# Side-chain requirements for a nanobody against EngB

The site considered here on the probable GTP-binding protein EngB poses a mixed chemical problem. Its loops and adjoining helices place nonpolar side chains among lysines, amides and exposed backbone, so a binder must cover hydrophobic surface while satisfying the polar groups it shields from water. All structures and binding outcomes described here are computed, not measured.

Target sequence: MIVKEPKFEISAVGPKQYPSTNFPEVVLVGKSNVGKSSFINTLINRKKLAKTSSEPGKTRQINFYNIDSKFYFVDLPGYGYSKMSKKEQVIVGNFIEEYLHKRKQIALIIFLVDIRHKPTENDKLMYNYIISSKIPFIIIANKADKIAVTKVDAATQEIQKALNPIGDITTLPFSSERRIYTENVWNEIEKYI

Starting nanobody (VHH): QLQLVESGGGLVQAGGSMRLSCAASGTSLPNLVGWHRQAPGKQRELVARIYLTDTYYDDSVKGRFTISRDNTKNTVYLQMNSLKVEDTAVYYCAAVHGRGGDEPSDYQYWGQGTQVTVSS

This is the structural model for those sequences.
Amino acid sequence: MIVKEPKFEISAVGPKQYPSTNFPEVVLVGKSNVGKSSFINTLINRKKLAKTSSEPGKTRQINFYNIDSKFYFVDLPGYGYSKMSKKEQVIVGNFIEEYLHKRKQIALIIFLVDIRHKPTENDKLMYNYIISSKIPFIIIANKADKIAVTKVDAATQEIQKALNPIGDITTLPFSSERRIYTENVWNEIEKYI
Amino acid sequence: QLQLVESGGGLVQAGGSMRLSCAASGTSLPNLVGWHRQAPGKQRELVARIYLTDTYYDDSVKGRFTISRDNTKNTVYLQMNSLKVEDTAVYYCAAVHGRGGDEPSDYQYWGQGTQVTVSS
Repeated sequence: MIVKEPKFEISAVGPKQYPSTNFPEVVLVGKSNVGKSSFINTLINRKKLAKTSSEPGKTRQINFYNIDSKFYFVDLPGYGYSKMSKKEQVIVGNFIEEYLHKRKQIALIIFLVDIRHKPTENDKLMYNYIISSKIPFIIIANKADKIAVTKVDAATQEIQKALNPIGDITTLPFSSERRIYTENVWNEIEKYI
Repeated sequence: QLQLVESGGGLVQAGGSMRLSCAASGTSLPNLVGWHRQAPGKQRELVARIYLTDTYYDDSVKGRFTISRDNTKNTVYLQMNSLKVEDTAVYYCAAVHGRGGDEPSDYQYWGQGTQVTVSS
């Protein structure tokens, strides 16, 4: 897909501010600093439309990016931020789970994990929230540029096995440095928008 | 833009069978597709819906109607068996990428409808 008019629409802090238009939502879920904003910017071919700061922000802040008046990228708060209190981390996790279960417009979940590391306990908990929602999802093994090219496929498979040892879930490597990664991700997203 | 086109309607005798098709064009078939019907003098009502592989049927058609989807043909089907005169209606295909689908207002895209007439 070639994005022509991507817009930041709103940074919402509660349901009253969520867009009421009936556009499908492609919702991004991931740990703080996994690279959700960089992922959005790479897909839409922009440098800084999505905030690239590693600032986790507020526990209930959701950024909505209107893509060509066709769908939203929805950037949820990052979970597992170590500088938050344990209470705040629980609040963020519960908020993400609630959004996934209540928001009717969600067409696809993009679950980002870091390709360099085994899924954490927080990643496994979040995976269970995603499964229980029954919404279609894909796993993105992000930061593939940080490991040797010859190891990318094996590392991607290890992430898939660690999260879902029984099933066959679409798991794709990603980095901003290779066009083929962007094309493969768009091929999946386009099925749901 | 997503467009939905129904086909397969017509006249059938009571006890007969008929298969409706809903072909999507412009984009991939949405996650949620529902068949609705509107009989003369009645409100539009949900008959069956499919969300990915999960199906739901109104009690009036359960066991007689089957909804299915074929993503390779970008099409949803409604197989209607053991048809009754009260199944006479205009049948509409509706779709949305999200979920829900209990009410007509939950659907974003609608076909123009196909007439089904069941004679005694």

Numbering is sequential along each chain and follows no antibody scheme. Each variant carries edits to the binder and is compared with its parent, the best design up to that point.

## 1. S28Q/H97Y

With S28Q/H97Y, predicted binding to the target gets much worse. In the parent, S28 in CDR1 rests against target K191, while H97 in CDR3 lies against target Y192 and I193 and hydrogen-bonds to the Y192 backbone. The variant cannot be placed reliably. Both replacements are larger and might crowd the site, but their effects cannot be separated.

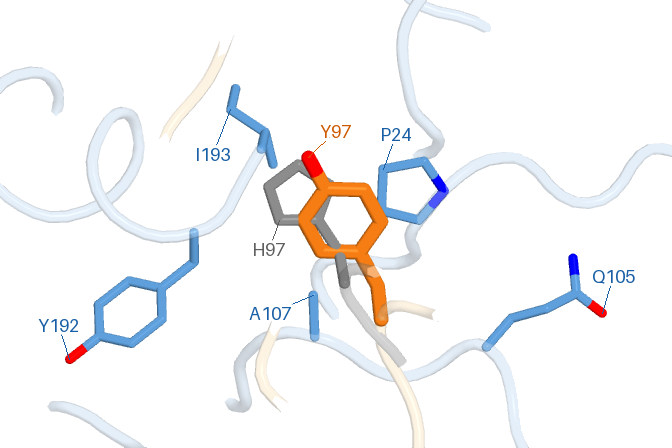
H97Y, with the old side chain in gray, the new one in orange, and target P24, Q105, A107, Y192 and I193 in blue. Dashes in these pictures mark polar contacts in a single prediction; some don't hold up in repeat predictions, and the text doesn't count them.

## 2. S105E

Predicted affinity following S105E turns out lower. Binder S105, in CDR3, has no persistent target contact, and the variant's binding geometry is uncertain. The contacts therefore do not explain the cost of this added charge, and serine stays.

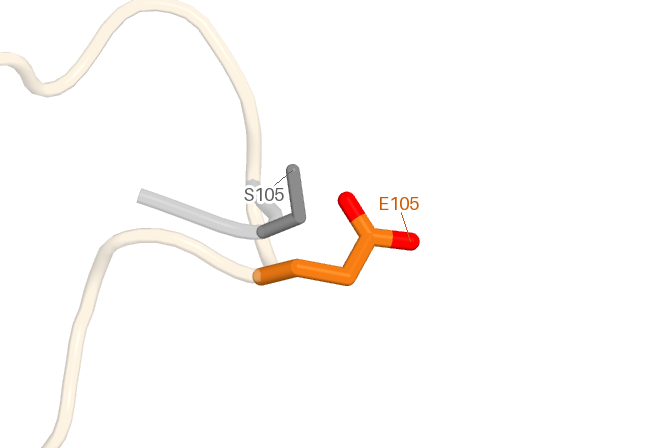
S105E, with no target residue near enough to be drawn.

## 3. N31D

The CDR1 edit N31D is predicted to weaken binding greatly. Binder N31 hydrogen-bonds to the backbone of target A107, whereas the variant has no dependable pose. Aspartate keeps the shape of asparagine but replaces a hydrogen-bond donor with a negative charge, which would plausibly be unwelcome beside a backbone carbonyl.

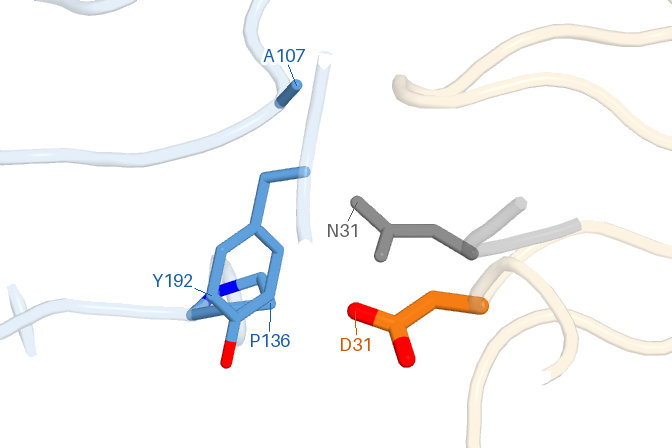
N31D beside target A107, P136 and Y192.

## 4. L32M/H97W

When it comes to L32M/H97W, modelled binding gets better, and this variant becomes the parent. Position 32 in CDR1 makes no lasting target contact as either residue. Binder W97 gives up histidine's contacts with target Y192, retains I193, lies against P24, Q105 and A107, and hydrogen-bonds to the N22 backbone.

The pose also shifts. Binder S28 gains hydrogen bonds to the backbone of target E190 and I193, while binder R99 loses those to target L100, H101 and K104. The broad indole may suit this patch, but neither edit can be credited alone.

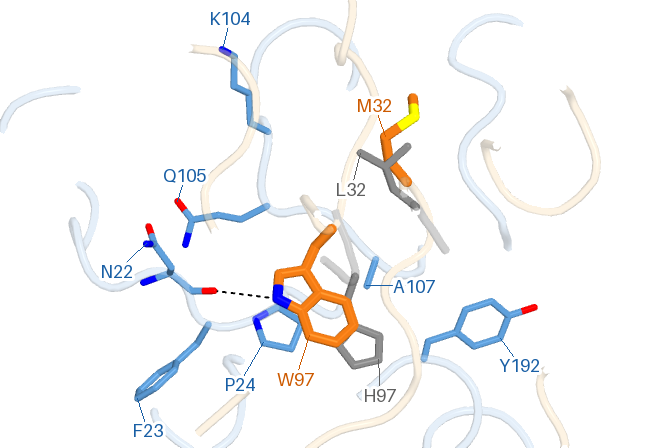
L32M/H97W with target N22, F23, P24, Q105, A107 and Y192.

## 5. L52Y

Computed affinity following L52Y turns out far lower. L52 in CDR2 sits against target P136, and with tyrosine no reliable complex emerges. A compact aliphatic side chain probably fits against the proline where a long, rigid ring cannot, and leucine is retained.

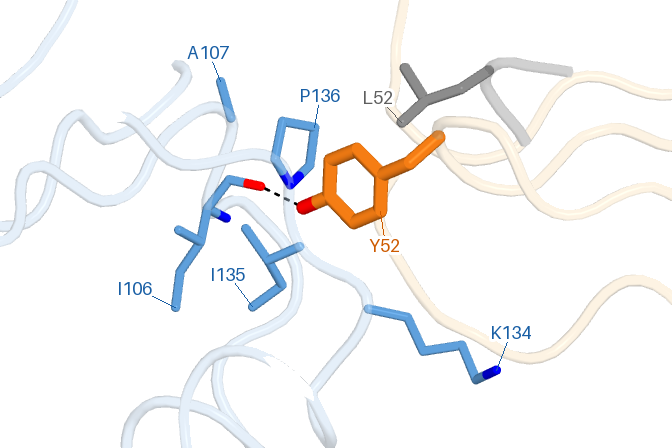
L52Y near target I106, A107, K134, I135 and P136.

## 6. S28T

The CDR1 edit S28T leaves predicted binding about as it is, and is not carried forward. Threonine preserves serine's hydrogen bonds to the backbone of target I193 and adds packing against that residue, but loses the bond to target E190. The gain and loss may roughly cancel.

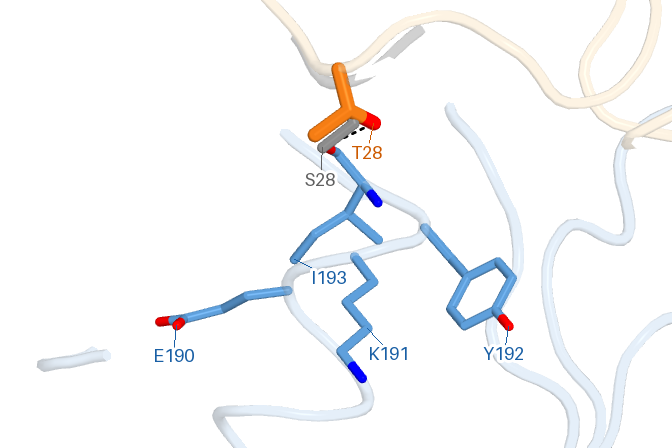
S28T beside target E190, K191, Y192 and I193.

## 7. V96I

With V96I, binding is expected to get better, and the edit joins the parent. V96 in CDR3 only grazes target K104, whereas isoleucine packs against it. The additional carbon probably reaches the nonpolar stem of the lysine, and this appears to outweigh the loss of the hydrogen bond between binder S28 and target E190.

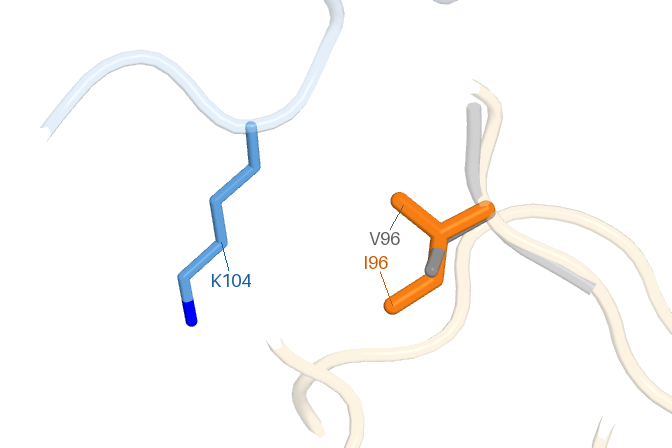
V96I beside target K104.

## 8. Y109E

Predicted affinity following Y109E turns out higher, making this the new parent. Y109 in CDR3 rests on target N22 and hydrogen-bonds to its backbone, yet E109 has no stable target contact. Meanwhile, binder W97 gains packing against target F23. Removing the tyrosine may let the loop settle more favorably, so the benefit could be indirect.

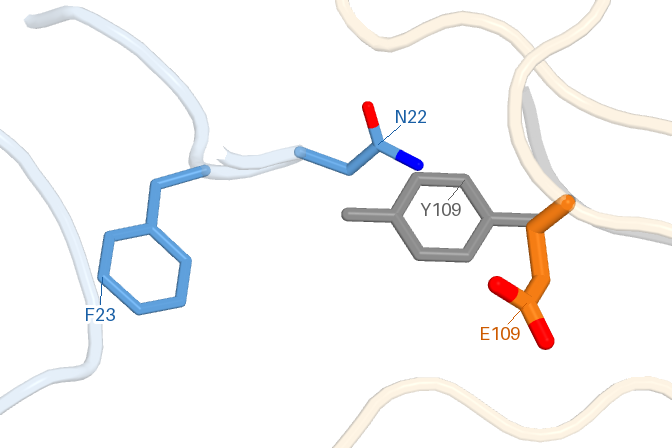
Y109E near target N22 and F23.

## 9. W97H/E109Y

The paired CDR3 reversions W97H/E109Y are predicted to weaken binding greatly, and the parent stands. Y109 recovers its hydrogen bond to target N22, but H97 touches only target P24, where tryptophan also covers F23, Q105 and I193. Target K104 loses its packing with binder I96 and its backbone bond with G98, gaining one with R99 instead. The loop seems to sit less snugly, although this variant alone cannot apportion the loss.

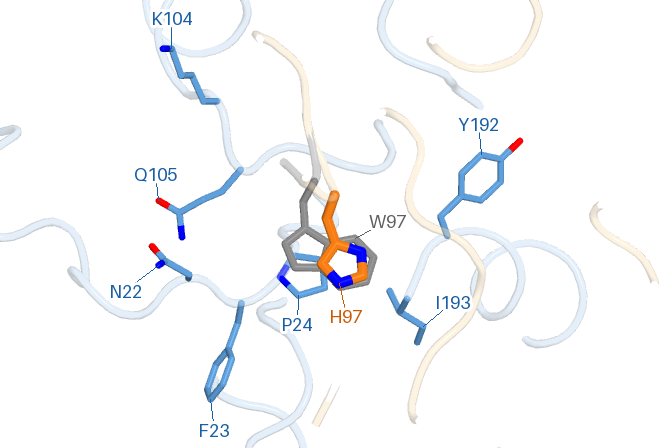
W97H among target N22, F23, P24, K104, Q105 and I193.

## 10. Q108N

As for Q108N, modelled binding stays about where it was, and the parent keeps glutamine. Both amides at this CDR3 position lie against target N22, but the hydrogen bond from the binder's backbone to that residue disappears with asparagine. That bond appears dispensable in this setting.

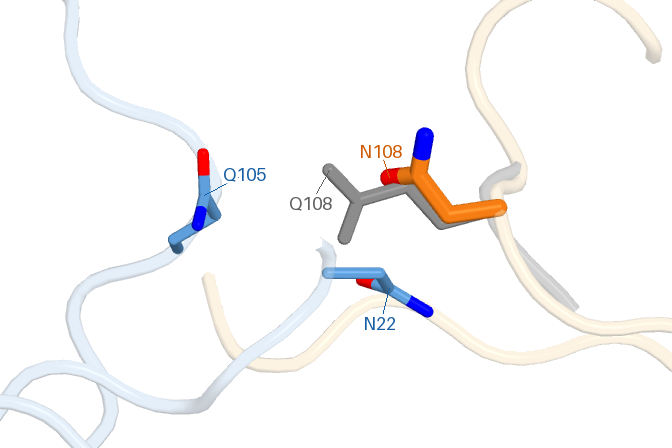
Q108N beside target N22 and Q105.

## 11. L52F

Expected affinity following L52F turns out far lower. The parent's leucine contacts target P136, while the variant cannot be positioned with confidence. Because phenylalanine lacks tyrosine's hydroxyl and still fares badly, aromatic bulk or shape is the likelier difficulty at this CDR2 position.

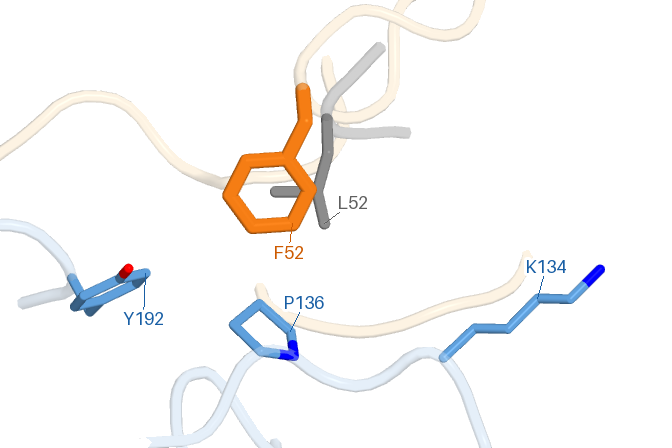
L52F near target K134, P136 and Y192.

## 12. I96S

The CDR3 edit I96S sharply weakens computed binding, so isoleucine stays. Serine scarcely reaches target K104, against which isoleucine packs, and binder W97 loses contact with target F23. The progression from serine through valine to isoleucine suggests that nonpolar bulk here covers the lysine and may support the adjacent ring.

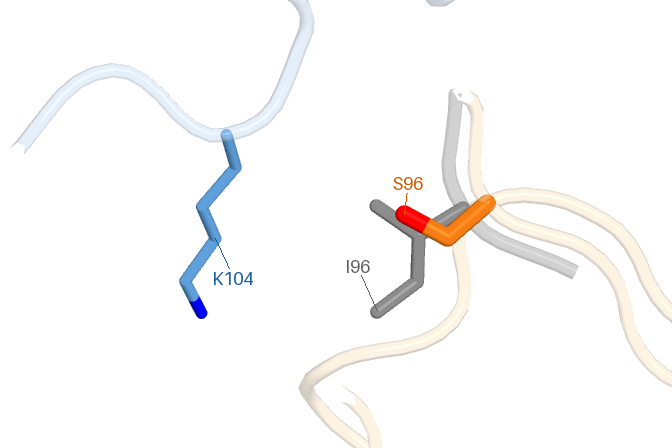
I96S beside target K104.

## 13. W97H

With W97H alone, predicted binding stays roughly where it was, and the parent is unchanged. Histidine keeps the contacts with target F23, P24 and Q105 but gives up I193. In possible compensation, binder T27 meets target I193, binder Y51 packs against target K134, and binder S28 regains its bond to target E190.

Tryptophan is thus not essential in this background. The large loss in variant 9 probably arises from restoring Y109, either by itself or in combination with histidine.

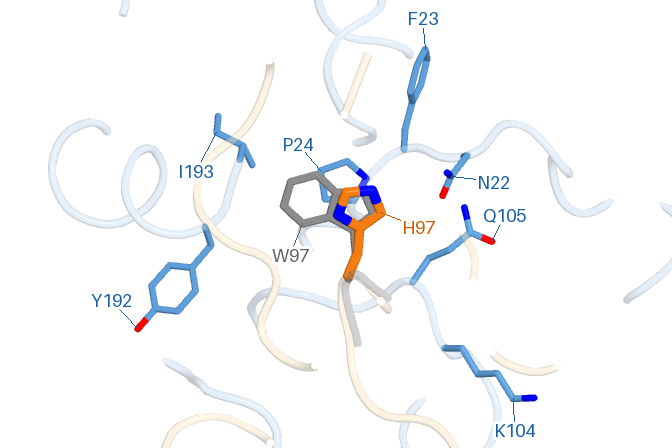
W97H with target F23, P24, Q105, Y192 and I193.

## 14. Y51H

Modelled affinity following Y51H turns out lower, and tyrosine is kept. Y51 in CDR2 hydrogen-bonds to the backbone of target K134, which histidine only brushes, presumably because it is too short. Elsewhere, binder W97 loses contact with target F23. New packing of binder N31 against target P136 and a backbone bond from binder R99 to target K104 apparently do not compensate.

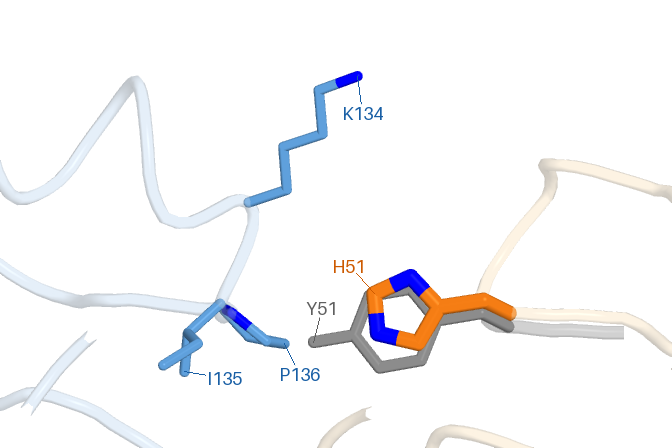
Y51H beside target K134, I135 and P136.

## 15. W97H/Q108A

The CDR3 edits W97H/Q108A are expected to weaken binding, and neither is adopted. H97 retains target P24 and I193 and bonds to the Y192 backbone, but lacks tryptophan's contacts with F23 and Q105. A108 still touches target N22, without the parent's hydrogen bond. Binder T27 gains packing with target I193, and binder R99 a backbone bond with target K104.

Since W97H alone is about neutral, alanine is the likely cause, at least alongside histidine. Asparagine loses the same hydrogen bond at no evident cost, which points to side-chain size or polarity.

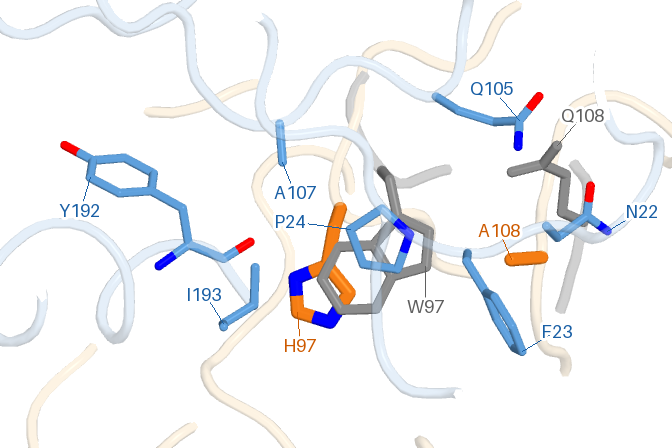
W97H/Q108A with target N22, F23, P24, Q105, Y192 and I193.

## 16. W97L

When it comes to W97L, predicted binding gets much worse. Tryptophan spans target F23, P24, Q105 and I193, whereas the leucine variant yields no trustworthy arrangement. Given that histidine can serve here, a flat ring of suitable shape seems to matter more than hydrophobicity alone.

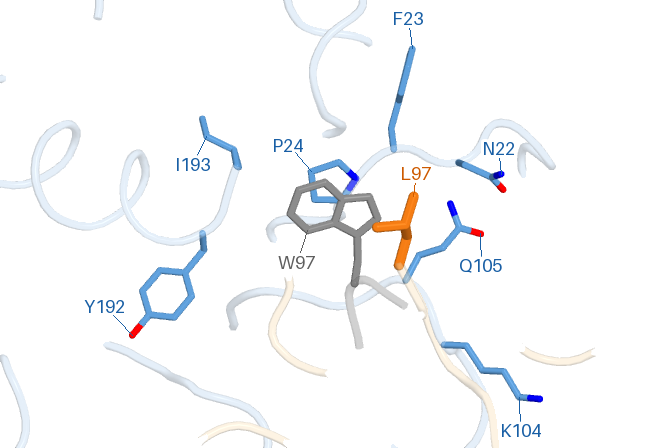
W97L laid onto the parent's pose, with target F23, P24, Q105, Y192 and I193.

## The final design and the demands of the site

The best design overall is variant 8, which carries L32M/V96I/H97W/Y109E. It is predicted to bind far better than the starting nanobody, and its interface is modelled with confidence.

Final sequence: QLQLVESGGGLVQAGGSMRLSCAASGTSLPNMVGWHRQAPGKQRELVARIYLTDTYYDDSVKGRFTISRDNTKNTVYLQMNSLKVEDTAVYYCAAIWGRGGDEPSDYQEWGQGTQVTVSS

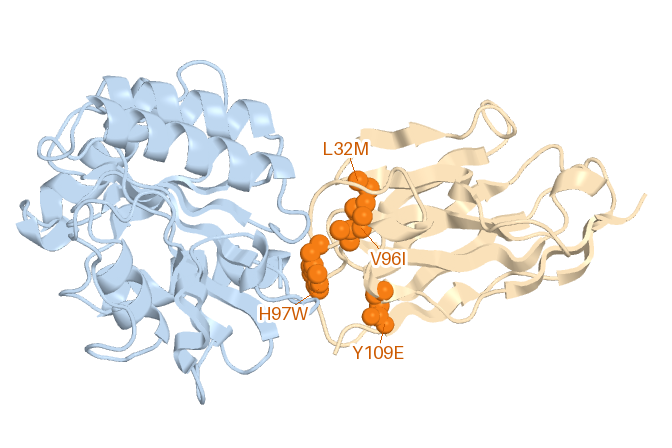
The final complex, with the target in pale blue, the binder in pale orange, and side chains that differ from the start as orange spheres.

The predictions favor a CDR3 that closely surrounds target K104, using nonpolar packing from I96, a backbone hydrogen bond from G98 and a salt bridge from D106. Binder position 97 covers target F23, P24 and Q105 with tryptophan or, alongside E109, histidine. Not every ring need suit it, since tyrosine appears only in an unfavorable double edit. Either amide serves at binder position 108, beside target N22, and glutamate is preferred to tyrosine at 109 despite having no steady contact. The contribution of M32 remains unresolved.

Around this core, the predictions favor side chains that hydrogen-bond to the target's backbone: a small hydroxyl residue at binder position 28, asparagine at 31 and tyrosine at 51. Leucine at 52 supplies the fit against target P136. In the binder, they disfavor aspartate at 31, histidine at 51, aromatic rings at 52, serine at 96, leucine at 97, glutamate at 105 and, at least alongside H97, alanine at 108.